The target is a DNA-packaging protein.

Target sequence: MSGMETVLTDTVKGSMRILSKSAVIENDINNMIAAAKQDLSVSGVKKIDETDALIIRAITLFVKSEMNYQNRGEQYRQSYELQKQSLCLAGDYNTEEG

Starting nanobody (VHH), numbered sequentially rather than by an antibody scheme: QVQLQESGGGLVQAGGSLRLSCTTSGFTSDIDLLSWFRQAPGEEREFVGRILTSDGSTRYADSVKGRFTISRDNAKNTFYLQMNSLKTEDTAVYYCAALSDYDGLAYWGQGTQVTVSS

Structure prediction before any mutation:
Amino acid sequence: MSGMETVLTDTVKGSMRILSKSAVIENDINNMIAAAKQDLSVSGVKKIDETDALIIRAITLFVKSEMNYQNRGEQYRQSYELQKQSLCLAGDYNTEEG
Amino acid sequence: QVQLQESGGGLVQAGGSLRLSCTTSGFTSDIDLLSWFRQAPGEEREFVGRILTSDGSTRYADSVKGRFTISRDNAKNTFYLQMNSLKTEDTAVYYCAALSDYDGLAYWGQGTQVTVSS
Repeated sequence: MSGMETVLTDTVKGSMRILSKSAVIENDINNMIAAAKQDLSVSGVKKIDETDALIIRAITLFVKSEMNYQNRGEQYRQSYELQKQSLCLAGDYNTEEG
Repeated sequence: QVQLQESGGGLVQAGGSLRLSCTTSGFTSDIDLLSWFRQAPGEEREFVGRILTSDGSTRYADSVKGRFTISRDNAKNTFYLQMNSLKTEDTAVYYCAALSDYDGLAYWGQGTQVTVSS
């Protein structure tokens, strides 16, 4: 696990005000982050940089959707899909080497 | 609060043109991007194109490139989809959808029917 994954996990937790250090909760969130990265990759987003603000936003929206944050999971899923579609069409994100 | 309403749909002959509008209302926050989608009966929703509000850049699905153009009129809080050289396969309900920068939520219009007759 890289230090960037730890920072990303904390960012995602902070967006939902999750303070728990429980290994179960952290593992669940890390699995959702991994699923988001895989979904972005399969959909054509080639440059998945965890320090990129739009990548962080996409992953955060995915996790909020999966956790049904504030009972708005369906709306967060739609937000994720919009962000993903935009990334797939942007030159900075849809080429493997940039 | 934030609402999107499509208009301008209708019946048009193949080869013709039609301009759809997506009027935004109730805005106290920025729209990050505005996308157009379409859905024909019995089919999955299909991406048509999108505009980024930050720089006005647009991108389109291959099936509509060169025929469809998205634009924005900030003075009227309206986005447009100009559809030229229409084909019968363009027949669908067209939706606009916006990602709000303020709350991270997606907002959708109710859709407008476009029917292209041969």

All structures and binding effects here are computed, not measured, and may be mistaken.

## Step 1: G104A

G104A adds a methyl group to the binder's Gly104, a CDR3 residue whose backbone hydrogen-bonds to target Ser79. Predicted binding is essentially unchanged, and the starting design remains the current lead. Alanine keeps the backbone bond, while binder Leu99 loses contact with target Arg57. A small side chain seems tolerated here without adding anything.

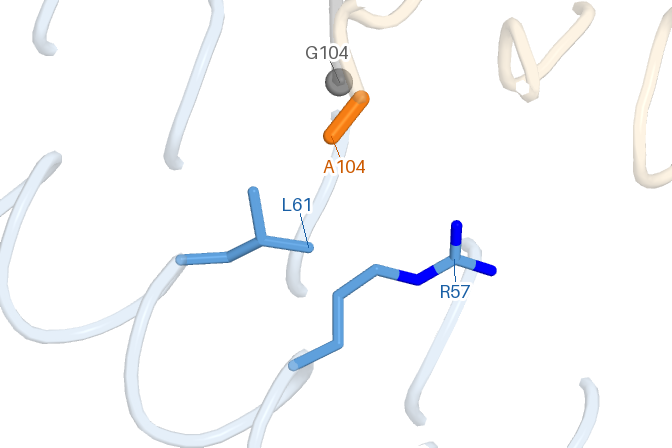
G104A near target Arg57 and Leu61, with the old side chain gray, the new one orange and target residues blue. The close-ups each come from a single predicted structure, whose polar contacts are dashed; the discussion ignores those that don't recur across predictions.

## Step 2: L105R

Leu105 in CDR3 rests against target Arg72, Gln75 and Tyr76, and L105R gives it a positive charge. The swap reduces predicted binding and is dropped. The variant cannot be placed reliably on the target, but lost hydrophobic packing and repulsion from Arg72 are plausible causes.

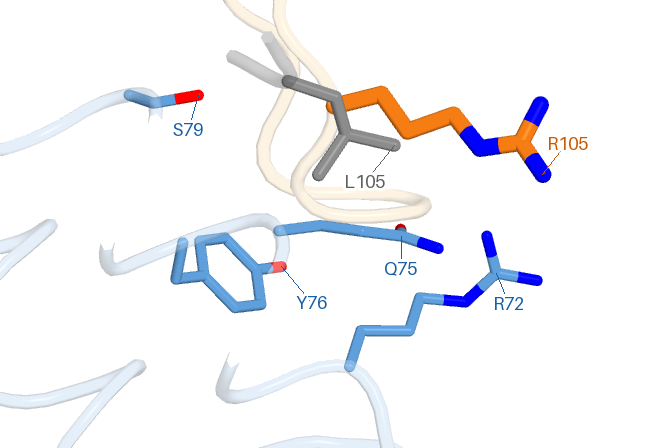
L105R with target Arg72, Gln75, Tyr76 and Ser79.

## Step 3: S54D/S100T

S54D/S100T changes Ser54 in CDR2, which has no stable target contact, and Ser100 in CDR3, whose backbone hydrogen-bonds to target Arg57. Predicted binding is reduced, so neither swap is kept. The modelled complex is uncertain. A branched threonine might strain the loop, but its effect cannot be separated from that of the added charge.

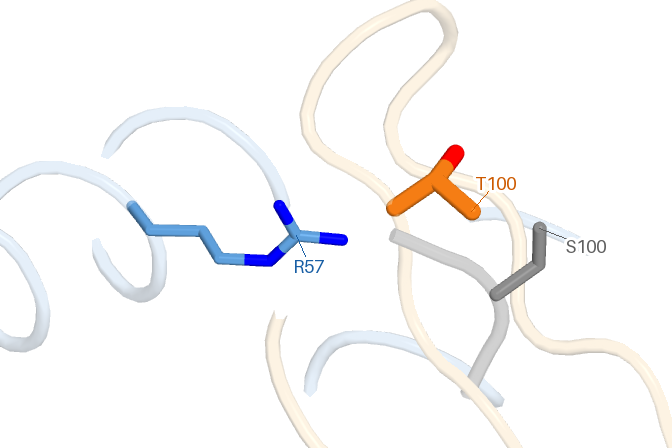
S100T beside target Arg57.

## Step 4: S35Y

S35Y puts a large ring in place of Ser35, a CDR1 residue that only grazes target Leu82. With predicted binding reduced, the serine stays. No dependable binding arrangement emerges, possibly because tyrosine needs more room than the target helix leaves.

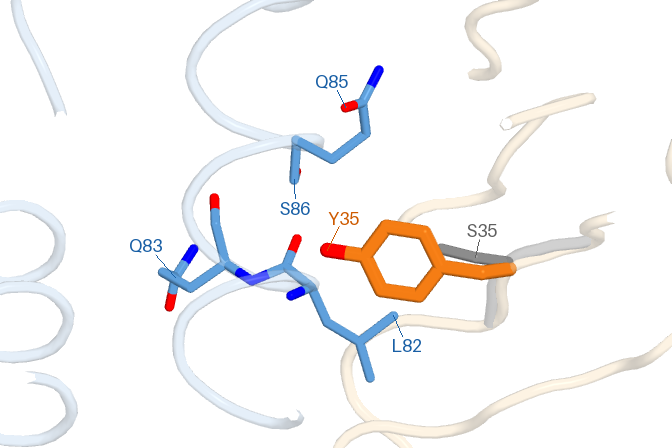
S35Y overlaid on the earlier design's pose, with target Leu82, Gln83, Gln85 and Ser86.

## Step 5: L52G/D101S

L52G/D101S trims Leu52 in CDR2, which lightly brushes target Ser86, and neutralizes Asp101 in CDR3, which forms a salt bridge with target Arg57. The pair reduces predicted binding and is set aside. Its contacts are too uncertain to describe. Losing the charge pair could be responsible, as could a more flexible CDR2.

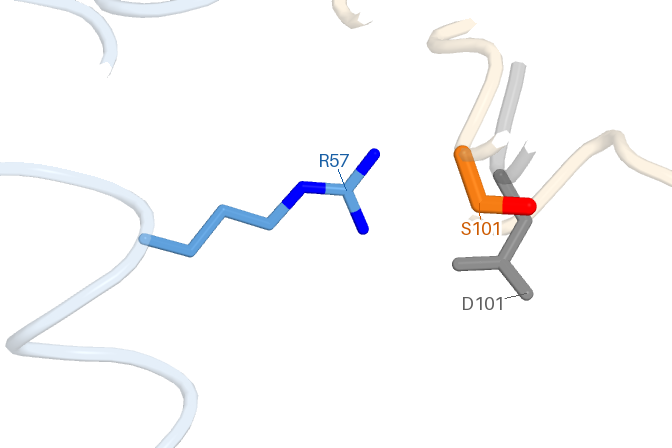
D101S overlaid on the earlier design's pose, with target Arg57.

## Step 6: R59V/A106S

R59V/A106S alters two loops. Arg59 in CDR2 lies against target Leu89 and hydrogen-bonds to its backbone. Ala106 in CDR3 touches target Gln78 and Ser79, with a backbone hydrogen bond to the latter. Predicted binding is improved, and this variant becomes the current lead.

Val59 keeps the Leu89 contact without the hydrogen bond, and Ser106 keeps alanine's contacts. Binder Arg50 now presses against target Ser86, while binder Leu99 leaves target Arg57. Valine may suit the nonpolar leucine, and serine its polar neighbours, but neither swap can be credited alone.

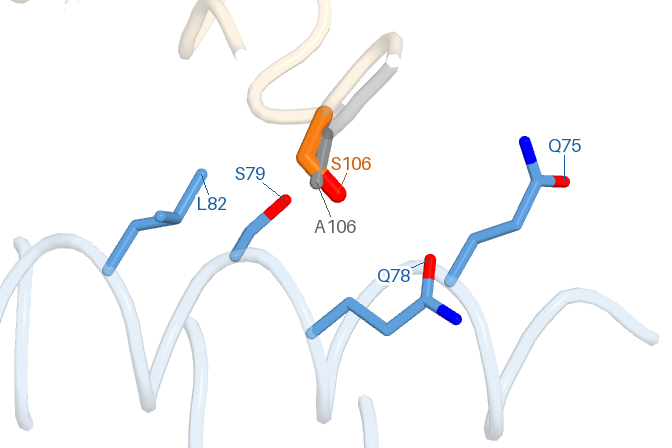
A106S with target Gln75, Gln78, Ser79 and Leu82.

## Step 7: D30S

D30S removes a negative charge from CDR1, where Asp30 makes no lasting contact with the target. The swap improves predicted binding and joins the current lead. Ser30 makes no lasting contact either. Binder Leu99 regains target Arg57, and binder Asp101 loses its salt bridge to that residue. These shifts do not clearly explain the gain.

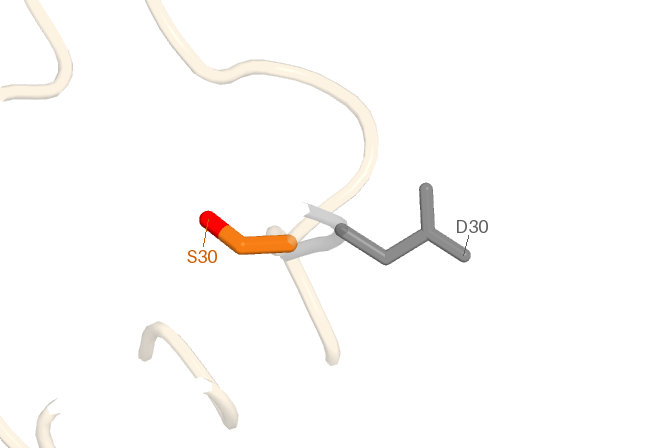
D30S, with no target residue close enough to draw.

## Step 8: V59R/G104D

V59R/G104D restores arginine where binder Val59 touches target Leu89, and adds an acid at binder Gly104, whose backbone bonds to target Ser79. Predicted binding is reduced, and the current lead stands.

Asp104 keeps the backbone bond, forms salt bridges with target Arg57 and Lys64, and meets target Leu61 and Tyr76. Arg59 still touches Leu89. Binder Leu33 reaches target Ser86, and the backbone of binder Ser100 bonds to Arg57. Extra contacts need not mean a better design: stripping water from charged groups may cost more than they return, though either swap could be at fault.

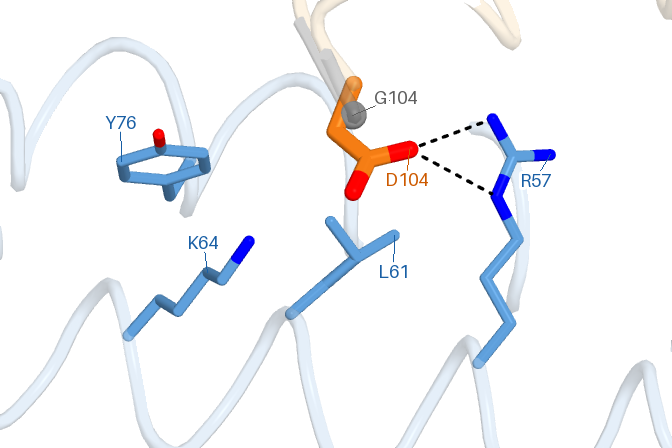
G104D with target Arg57, Leu61, Lys64 and Tyr76.

## Step 9: S106Y

S106Y enlarges Ser106 in CDR3, whose backbone hydrogen-bonds to target Ser79. Predicted binding is sharply reduced, so serine is retained. The variant has no trustworthy placement. Alanine and serine both fit here, which suggests that the backbone runs too close to the target helix to accommodate a ring.

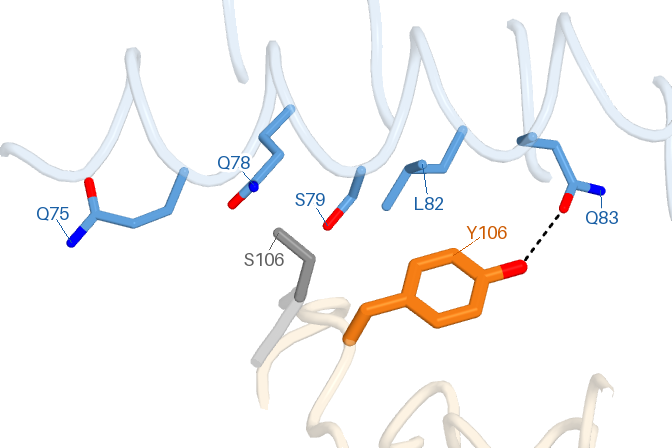
S106Y with target Gln75, Gln78, Ser79, Leu82 and Gln83.

## Step 10: L52I/V59R

L52I/V59R changes two CDR2 residues: Leu52, in faint contact with target Ser86, and Val59, which sits against target Leu89. Together they greatly reduce predicted binding and are discarded.

Ile52 skims target Leu54 and Ser86, while Arg59 touches Leu89 and again bonds to its backbone. These contacts do not account for the loss. Both steps that restore Arg59 fare worse, hinting that valine is preferred, but each includes a second swap.

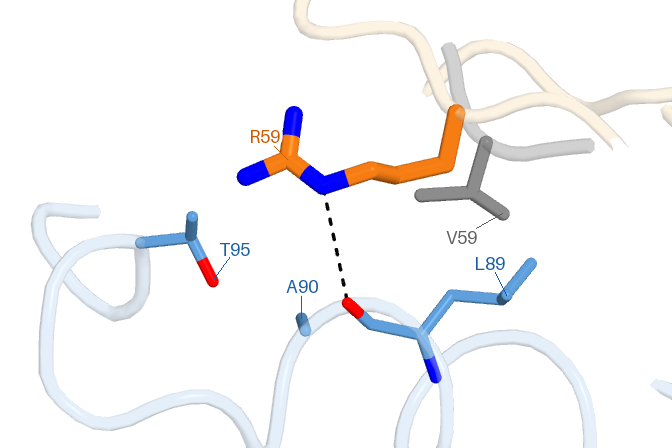
V59R with target Leu89, Ala90 and Thr95.

## Step 11: G104Y

G104Y places an aromatic ring on Gly104 in CDR3, which so far offers only its backbone bond to target Ser79. Predicted binding is improved, making this the current lead.

Tyr104 keeps that bond and lies against target Arg57. Binder Ser106 gains a hydrogen bond to the backbone of target Gln75 and contact with Gln78, while binder Leu99 loses target Arg57 and Gln83. Aromatic rings pair well with arginine's flat, charged end, so tyrosine probably uses a surface that glycine leaves open.

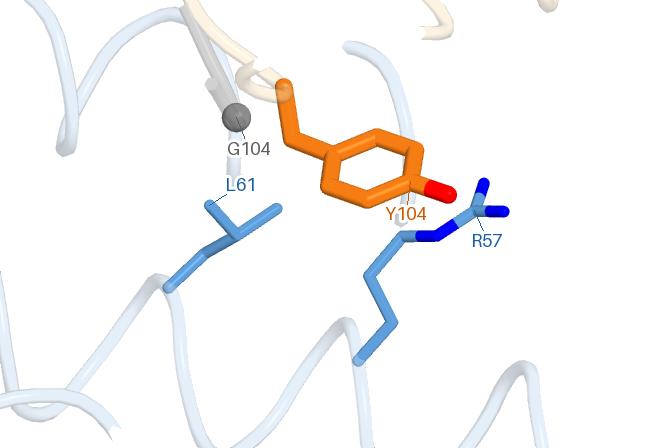
G104Y with target Arg57 and Leu61.

## Step 12: Y104W

Y104W widens the ring of binder Tyr104, which contacts target Arg57 and bonds through its backbone to Ser79. This leaves predicted binding about unchanged, and tyrosine stays. Trp104 keeps both interactions and also reaches target Thr60 and Leu61, and binder Leu99 regains target Gln83. However, binder Ser106 loses its hydrogen bonds with target Gln75 and its packing against Ser79, so gains and losses may cancel.

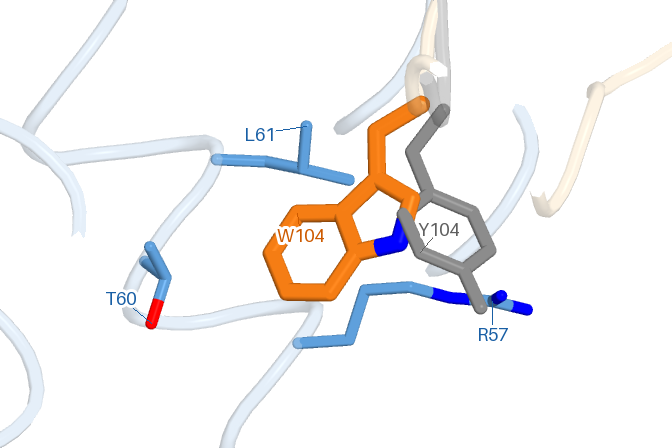
Y104W with target Arg57, Thr60 and Leu61.

## Step 13: Y107N

Tyr107 in CDR3 makes only glancing contact with target Gln75, and Y107N replaces its ring with a small amide. Predicted binding is strongly reduced, and the swap is rejected. No reliable complex is obtained. So slight a contact hardly explains the loss; the ring may instead support the shape of CDR3.

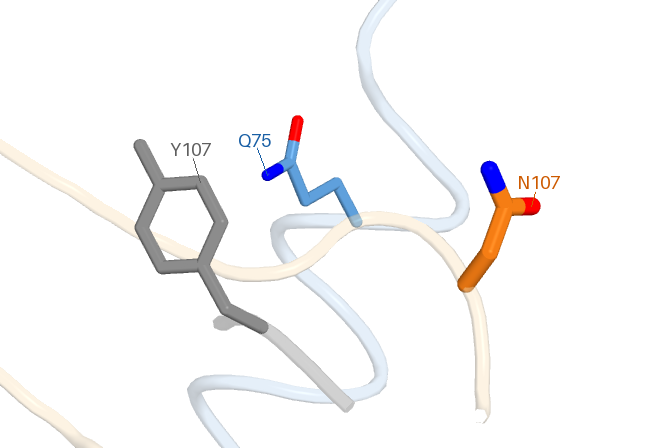
Y107N overlaid on the earlier design's pose, with target Gln75.

## Step 14: R50M/D101G

R50M/D101G removes two charges. Arg50 in CDR2 hydrogen-bonds to and leans on target Ser86, while Asp101 in CDR3 now scarcely reaches target Arg57. Predicted binding is greatly reduced, leaving the current lead in place. The new contacts are uncertain. Arg50 has more to lose at the interface, but glycine could also loosen CDR3.

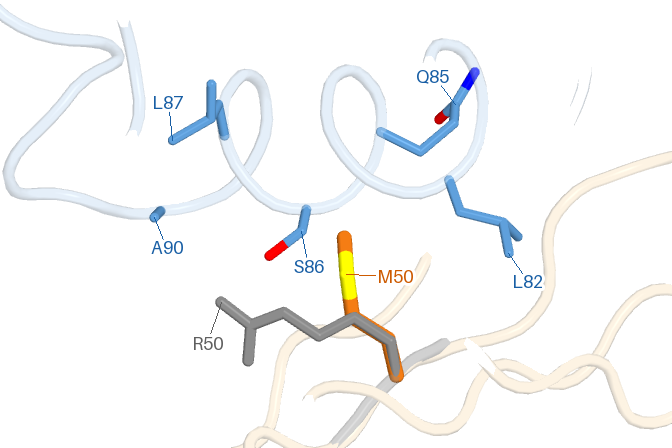
R50M overlaid on the earlier design's pose, with target Leu82, Gln85, Ser86, Leu87 and Ala90.

## Step 15: L105R

L105R is now made in the current lead, where binder Leu105 still nestles against target Arg72, Gln75 and Tyr76. It reduces predicted binding by a wide margin and is not kept.

Arg105 hydrogen-bonds to Gln75 but brings its positive charge close to Arg72. Binder Ser106 loses its bonds to Gln75 and its contact with target Gln78. New contacts from binder Val59 to target Ala90, and from binder Tyr104 to target Leu61 and Tyr76, apparently cannot offset the repulsion and lost leucine packing.

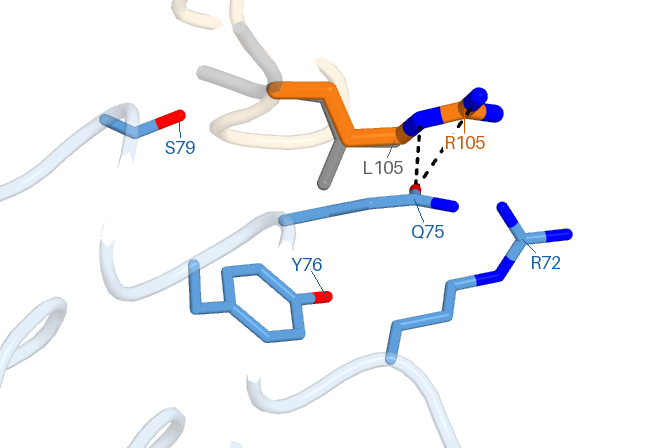
L105R among target Arg72, Gln75, Tyr76 and Ser79.

## Step 16: Y104A

Y104A cuts back binder Tyr104, which covers target Arg57 and has a backbone bond to Ser79. Predicted binding is much reduced, so tyrosine remains. Ala104 keeps only the backbone bond, and binder Ser106 loses its bonds to target Gln75 and its contact with Gln78. Since alanine performs like glycine in step 1, and tryptophan like tyrosine in step 12, the benefit likely comes from having a ring.

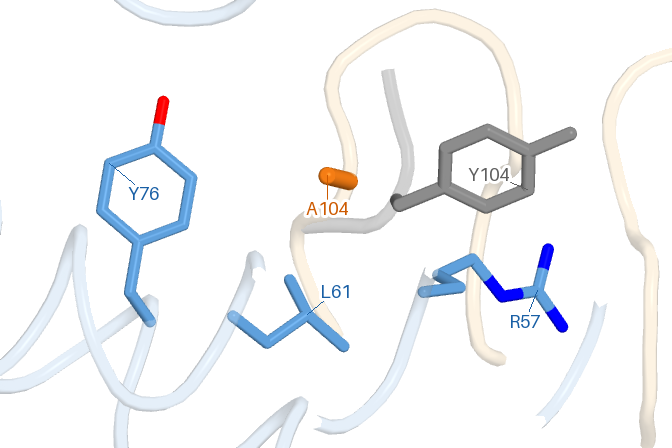
Y104A with target Arg57, Leu61 and Tyr76.

## Step 17: L99F

L99F puts a bulkier hydrophobic residue at Leu99 in CDR3, which sits against target Ser79. The result is a large reduction in predicted binding, and leucine stays. The variant cannot be positioned with confidence, perhaps because a rigid ring does not fit the space beside the helix.

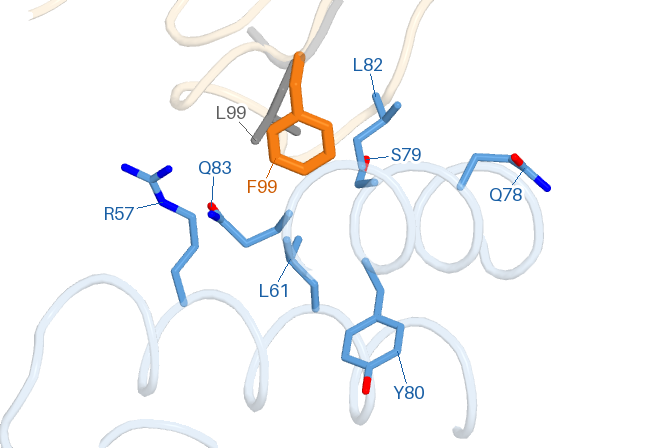
L99F overlaid on the earlier design's pose, with target residues including Arg57, Ser79, Leu82 and Gln83.

## Step 18: R50Y

R50Y replaces Arg50 in CDR2, which both touches and hydrogen-bonds to target Ser86. Predicted binding is steeply reduced, and arginine is retained. No convincing arrangement is found. This single swap shows that the position matters in the predictions, probably because tyrosine cannot reproduce arginine's flexible reach and hydrogen bonding.

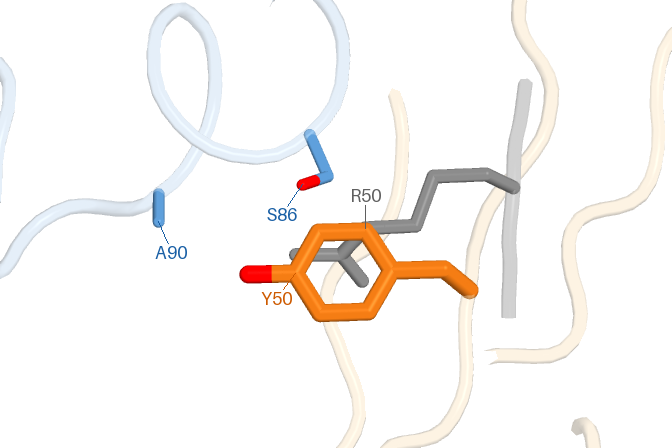
R50Y with target Ser86 and Ala90.

## The final design

The best design is the lead from step 11, carrying D30S/R59V/G104Y/A106S. Its predicted binding is greatly improved over the start, and its interface is modelled with moderate confidence.

Final sequence: QVQLQESGGGLVQAGGSLRLSCTTSGFTSSIDLLSWFRQAPGEEREFVGRILTSDGSTVYADSVKGRFTISRDNAKNTFYLQMNSLKTEDTAVYYCAALSDYDYLSYWGQGTQVTVSS

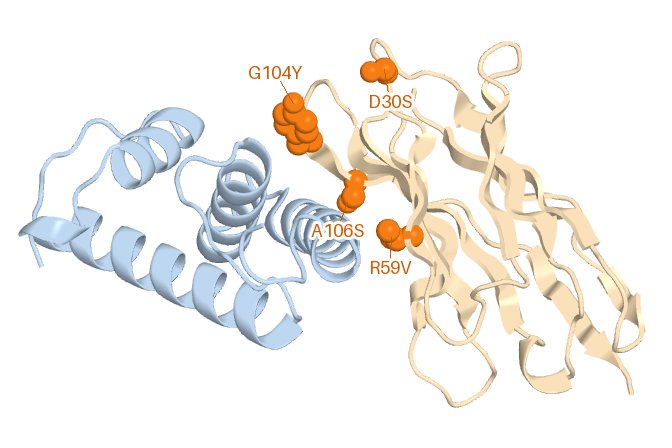
The final complex, with the target pale blue, the binder pale orange and side chains that differ from the start as orange spheres.

## What this target wants

The predictions favor a binder whose CDR3 lies close along the target's helical surface around Gln75 and Ser79, held by backbone hydrogen bonds. On the binder, they favor tyrosine or tryptophan at 104 against target Arg57, leucine at 105 against target Arg72, Gln75 and Tyr76, and a small residue at 106. Binder Leu99 and Tyr107 are best retained, as is Arg50 opposite target Ser86. Serine is preferred to aspartate at binder position 30 for unclear reasons, while support for Val59 against target Leu89 comes only from paired swaps.

The remaining modelled contacts are untested by swaps: binder Asp32 pairs with target Arg57, binder Phe37 and Ala97 cover target Leu82, and binder Phe47 meets target Gln85 and Leu89.

The predictions disfavor a positive charge at binder position 105, loss of the rings at 104 and 107, and the aromatic replacements tried at 35, 50, 99 and 106.